Researcher: This site on the DUF2620 domain-containing protein from the Terrabacteria group sets greasy helical surface beside polar side chains and loops. How does a nanobody cover both without burying polar groups unpaired?

The target sequence: MIRIVVGGQLAKDEIVAAVQKCGGDQVQVTKKGDMQAAMDIKSGAADFYLGSCQTGGGGSLAMAIALCGYNDCLTVASSGHVMSDAEIADAVRSGKRCFGFVVESVDSVVPVLVRAMLEKNGTEG

The starting nanobody: QVQLVESGGGLVQPGRSLRLSCAASGYISHDDFMAWYRQAPGKQRELVASINYDGIAEYADSVKGRFTISRDNGKNTVYLQMNSLKPEDTAVYYCNVILKDYWGQGTQVTVSS

This is the structural model for those sequences.
């Protein structure tokens, strides 16, 4: 069971739906305010943080970076650039826990993120 | 460029209240969070409360139910109402815009008999 917390200000229901569609009963997904979501990551109450914003800038990850540190966080899609599926999967494998992206990229990046999270969880037992 | 000035700190007895103010000059984006941090001697600075432009507030567990963050967008000011103060709340309190390097000098809160 992978515990995913959804922060950010935009498209939270859409992110939840995309996570649930990809992860089924292997994921638990919860919406929270940005501060509480980031605290869940810091405390180990949640495994991964997802959030979207208008441009993919700092807004969706600001609280996660402030509480969990820059090295745990990655923007995978912005208005000018979307990481490849392989780059996204590598970020999950390398230990990134908090992911931000532009709101229009939800359907393209969330499935890649969730599949990589499930693969990491399955190989780690 | 934003300048932040904290005020309202002081020495109070346990169980009493203080209200801190943070006056901001300059532009703060509607997407930014205003926050209060505190730093006790020998400890790392910790986030205690945040508030977004729409007034939605969140709190660290250690202060939840006792502290209230609020903002007045017309005055560009953020407040921290601190009730039921404990000695563990003794710290320098800082106002900040999350992830921006805009820090004031802070205001000392001391809770002691």
């Amino acid at each position: 069971m992978i515990r995913i917390v959804v922060g950010g200000q935009l498209a939270k229901d859409e992110i939840v739906a995309a996570v649930q569609k990809c992860g089924g009963d292997q994921v638990q997904v919860t919406k929270k305010g940005d501060m509480q979501a980031a605290m869940d990551i810091k405390s180990g109450a949640a495994d991964f943080y997802l959030g979207s914003c208008q441009t993919g800038g700092g807004g969706s990850l600001a609280m996660a970076i402030a509480l969990c540190g820059y090295n745990d966080c990655l923007t995978v899609a912005s208005s000018g650039h979307v990481m490849s599926d392989a780059e996204i999967a590598d970020a999950v494998r390398s230990g990134k826990r908090c992911f931000g992206f532009v709101v229009e990229s939800v359907d393209s990046v969330v499935p890649v993120l969730v599949r990589a999270m499930l693969e990491k969880n399955g190989t780690e037992g | 460029q934003v300048q932040l000035v904290e005020s309202g700190g002081g020495l109070v007895q346990p169980g009493r209240s203080l209200r801190l103010s943070c006056a901001a000059s300059g532009y703060i984006s509607h997407d930014d969070f205003m926050a209060w941090y505190r730093q006790a001697p020998g400890k790392q600075r910790e986030l205690v409360a945040s508030i977004n432009y729409d007034g939605i507030a969140e709190y660290a567990d250690s202060v939840k139910g006792r502290f209230t963050i609020s903002r007045d967008n017309g005055k560009n000011t953020v407040y921290l109402q601190m009730n039921s103060l404990k000695p563990e709340d003794t710290a320098v309190y800082y106002c900040n815009v999350i992830l921006k390097d805009y820090w004031g000098q802070g205001t000392q809160v001391t809770v002691s008999s």

Modeller: Every structure and binding outcome here is a computed prediction, with nothing measured experimentally. At the start, binder F33 lies against target D34 and M63, and framework L47 against target M35 and L67. In the binder's CDR2, E58 meets target G33 through Q36, and the Y59 backbone hydrogen-bonds to Q36. In its CDR3, I98 and L99 touch the target helix around A62.

Researcher: Does E58Y make the nanobody bind better?

Modeller: No, predicted binding is far worse. The glutamate rests on target G33 and M35 and hydrogen-bonds to the backbone of D34, M35 and Q36, where a helix begins. Exposed backbone NH groups at a helix start suit a carboxylate, which tyrosine probably cannot imitate. The mutant has no reliable pose.

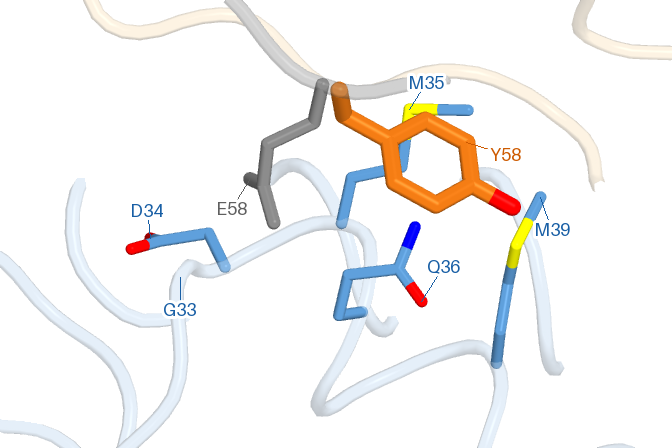
E58Y overlaid on the parent pose near target G33 through Q36, with the old side chain gray, the new one orange and target residues blue. Throughout, dashed lines are the polar contacts of just the one model drawn; the description keeps to bonds found in a majority of the models.

Researcher: Does I98W hurt binding?

Modeller: Yes, it is predicted to hurt badly. Isoleucine sits against target A62 and M63. The much larger indole may not fit there, although the mutant's placement is too uncertain to show a clash.

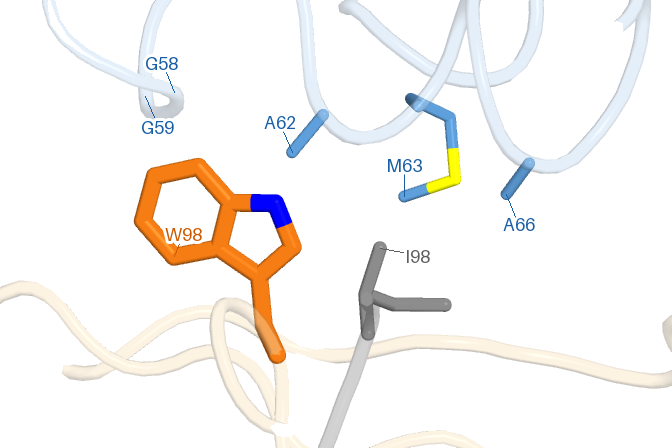
I98W overlaid on the parent pose near target A62, M63 and A66.

Researcher: Can you tell me whether E58V damages the interface?

Modeller: Yes, modelled binding suffers greatly, and no dependable pose emerges. Valine's side chain cannot hydrogen-bond, so losing the glutamate's links to the target backbone is a plausible cause.

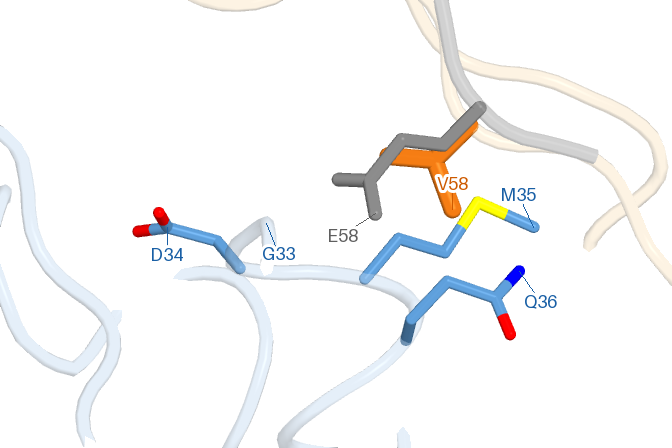
E58V overlaid on the parent pose near target G33 through Q36.

Researcher: Could L99M cost the binder some grip?

Modeller: Yes, the predicted grip loosens sharply. Leucine nestles against target A62, I65 and A66. Methionine is also hydrophobic, but unbranched and more flexible, so shape may matter here. Its own contacts cannot be assigned with confidence.

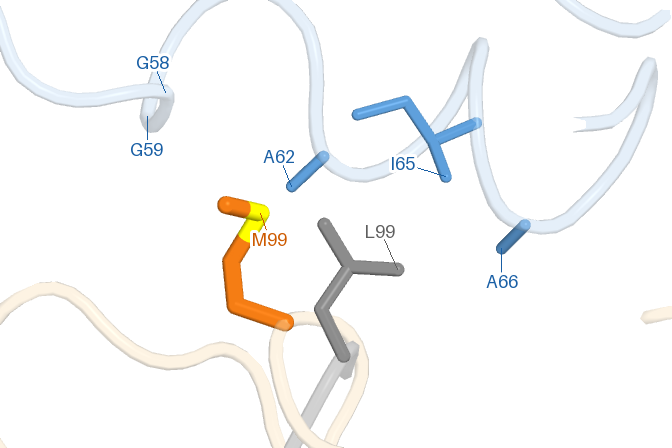
L99M beside target A62, I65 and A66.

Researcher: Does I56F improve binding?

Modeller: Yes, predicted binding goes up. This CDR2 isoleucine makes no consistent contact, whereas phenylalanine lies on target G33. Glycine leaves its backbone accessible, which probably suits a flat ring. I56F joins the parent sequence.

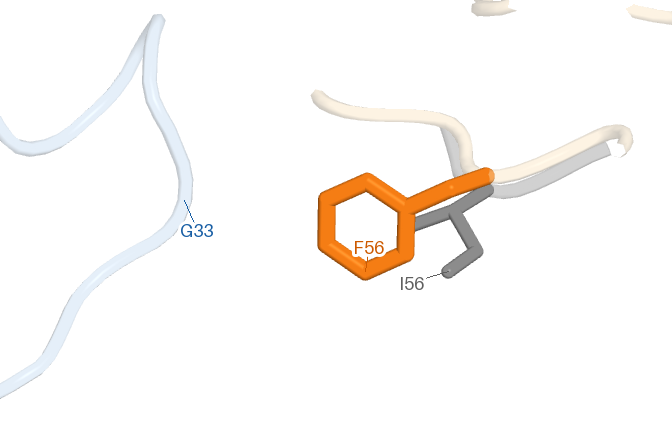
I56F beside target G33.

Researcher: Is N52Q harmful to binding?

Modeller: No, it is predicted to help. In CDR2, asparagine only grazes target Q9, while glutamine rests against it and forms a hydrogen bond. The extra methylene seems to bring the two amides within reach. The parent sequence now carries I56F+N52Q.

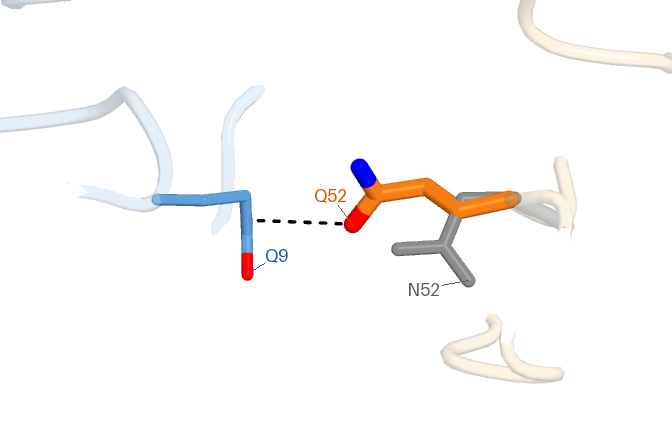
N52Q beside target Q9.

Researcher: Would L99H damage the interface?

Modeller: Yes, binding is expected to suffer heavily. Histidine keeps the contact with target I65 but loses A62 and A66. A polar, planar ring appears to be a poor match for these small hydrophobic side chains.

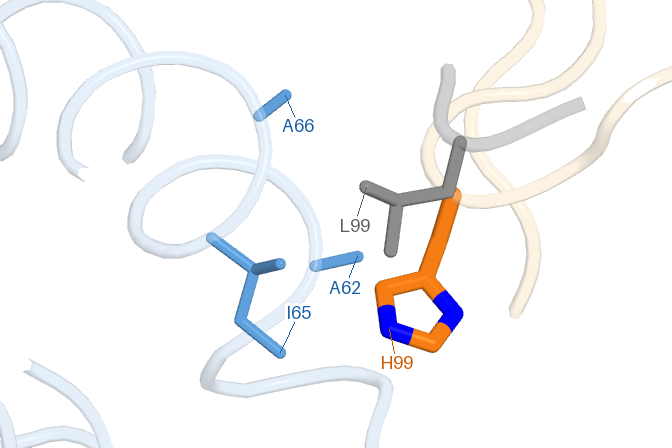
L99H beside target A62, I65 and A66.

Researcher: Could L99R weaken the binder's hold?

Modeller: Yes, the modelled hold loosens. Arginine still reaches target A62 and I65, but not A66. Its hydrocarbon stem may partly stand in for leucine, at the price of bringing a charge to a nonpolar patch.

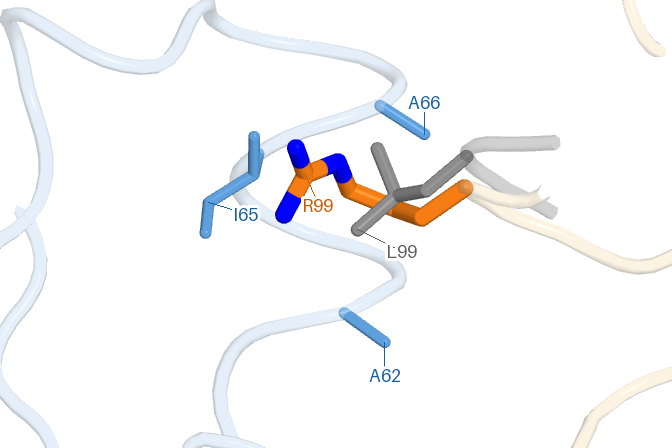
L99R beside target A62, I65 and A66.

Researcher: Does F33Q give better binding?

Modeller: No, it is predicted to bind worse. This CDR1 position trades the ring's packing against target D34 and M63 for a hydrogen bond to D34. Elsewhere, binder L47 picks up target M63, while binder Q52 loses its hydrogen bond to target Q9. The gains apparently fail to repay the losses.

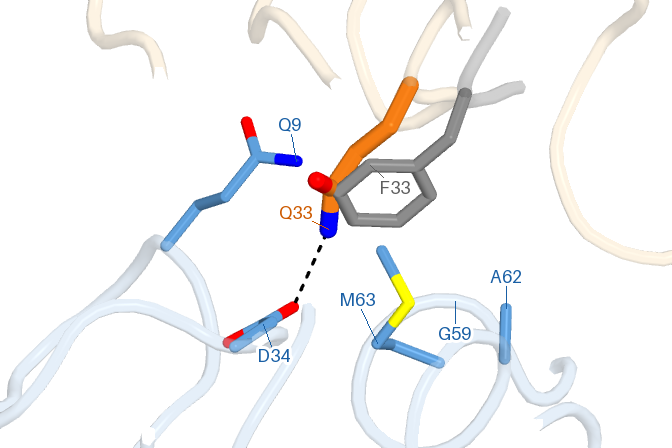
F33Q with target Q9, D34 and M63.

Researcher: Does E58N hurt binding?

Modeller: Yes, severely in the prediction, which leaves the mutant without a settled position. Asparagine can hydrogen-bond, but it probably lacks both the reach and the charge that glutamate offers the target helix.

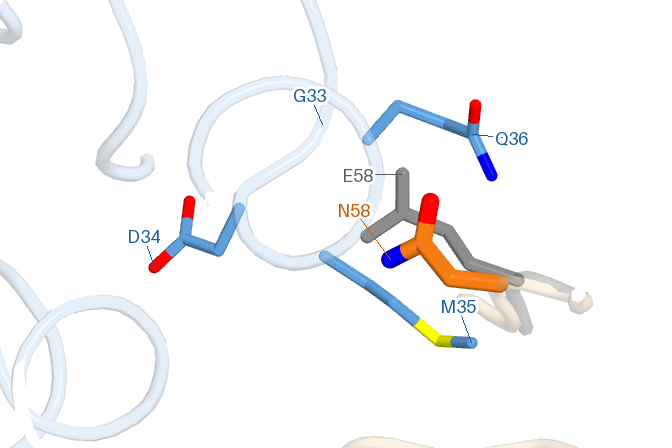
E58N overlaid on the parent pose near target G33 through Q36.

Researcher: Can you say whether E58D harms the interface?

Modeller: Yes, computed binding falls steeply. Aspartate still touches target M35 and bonds to the Q36 backbone, but the G33 contact and the bonds to D34 and M35 disappear. Since the charge is unchanged, this suggests that length matters in its own right.

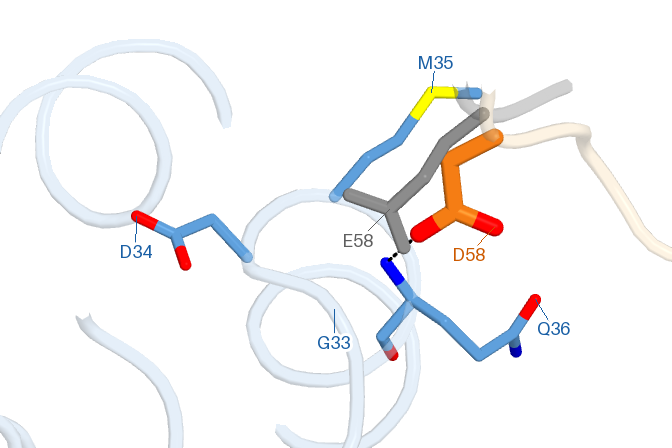
E58D beside target G33 through Q36.

Researcher: Could D31E cost some grip?

Modeller: No, the predicted grip stays about as before. This CDR1 aspartate has no stable contact, and glutamate merely brushes target Q9, probably too lightly to matter. The parent sequence keeps D31.

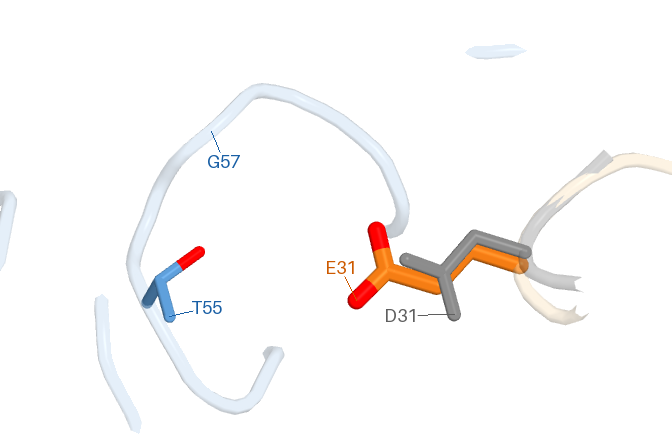
D31E with target T55 and G57.

Researcher: Does L99F strengthen binding?

Modeller: No, predicted binding is much weaker, with no trustworthy pose. Phenylalanine is hydrophobic, but its rigid ring may be too bulky for the place leucine occupies against target A62, I65 and A66.

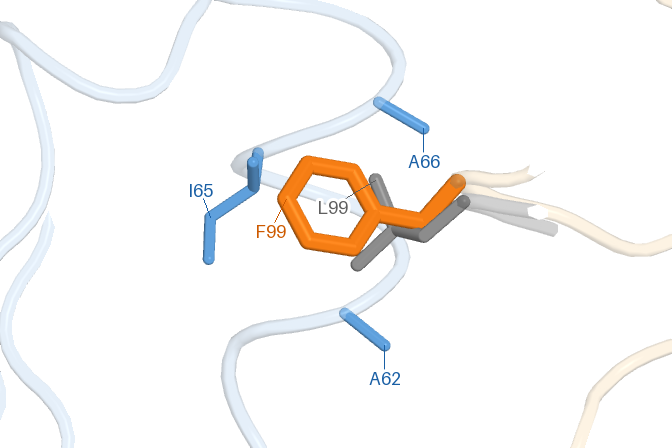
L99F beside target A62, I65 and A66.

Researcher: Does F33Y impair binding?

Modeller: Yes, modelled binding drops. Tyrosine keeps the packing against target D34 and M63 and adds a hydrogen bond to D34, so the contacts do not explain the decline. One possibility is that stripping water from the hydroxyl costs more than the bond returns.

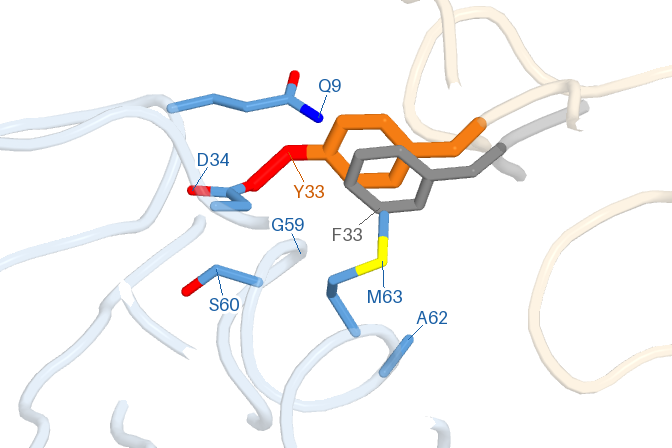
F33Y with target Q9, D34 and M63.

Researcher: Would D31Y damage the interface?

Modeller: No, binding is expected to hold about level. Where aspartate has no regular partner, tyrosine just skims target Q9, suggesting a position at the rim of the interface. The mutation is not carried forward.

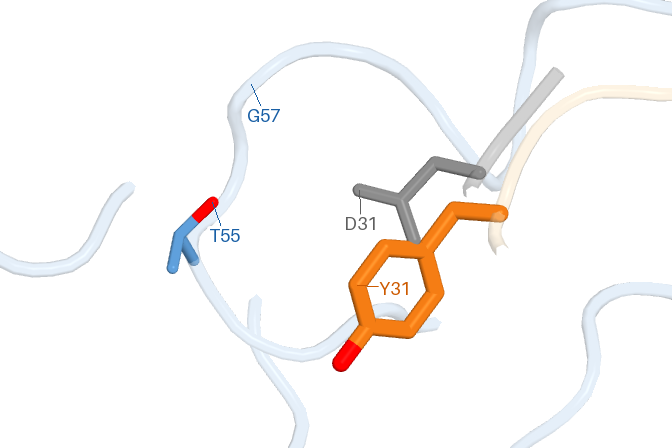
D31Y with target T55 and G57.

Researcher: Could I98L loosen the binder's grip?

Modeller: Yes, the predicted grip weakens. Leucine keeps target A62 and M63 and adds A66. Binder L47 also gains target M63, and binder K64 hydrogen-bonds to target Q36. These added contacts do not account for a worse outcome, though isoleucine's branching near the backbone may support the loop better.

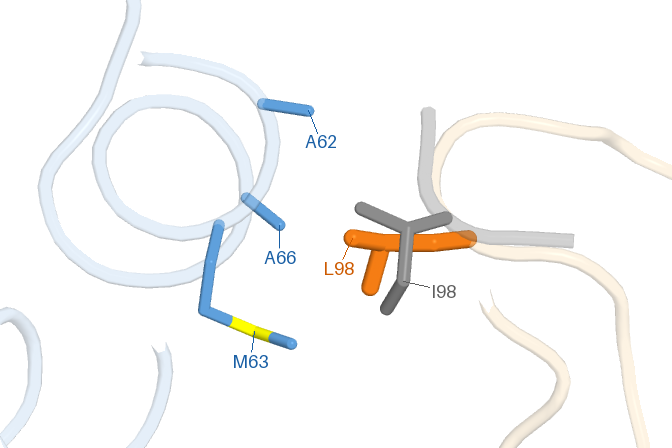
I98L beside target A62, M63 and A66.

Researcher: Which design comes out best overall?

Modeller: The one carrying I56F+N52Q. It is predicted to bind far better than the starting nanobody, with moderate confidence in the modelled interface.

Its sequence: QVQLVESGGGLVQPGRSLRLSCAASGYISHDDFMAWYRQAPGKQRELVASIQYDGFAEYADSVKGRFTISRDNGKNTVYLQMNSLKPEDTAVYYCNVILKDYWGQGTQVTVSS

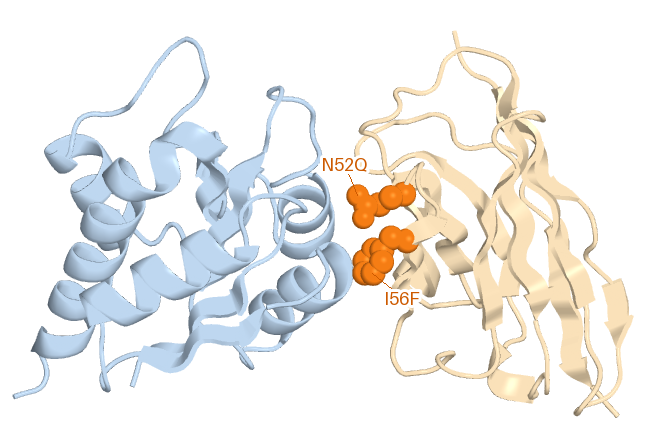
The whole final complex, with the target pale blue, the binder pale orange and the I56F+N52Q side chains as orange spheres.

Researcher: What does this target want from a binder?

Modeller: The predictions favor glutamate at binder position 58, apparently for the reach and charge to engage the backbone of target D34 through Q36. Around target A62 through A66, they favor hydrophobic side chains of particular shapes: binder F33, I98 and L99. They also reward a phenylalanine at binder 56 over target G33 and a glutamine at binder 52 reaching target Q9. Binder L47 and Y59 add contacts, but no mutant tests them.

The predictions argue against shortening or neutralizing binder E58, adding polarity at F33, or putting rings at I98 and L99 or a positive charge at L99. The changes at binder D31 make little difference. Even conservative mutations such as E58D, I98L and L99M lower predicted binding, while both gains come from positions that start with little or no contact and grow to meet the target.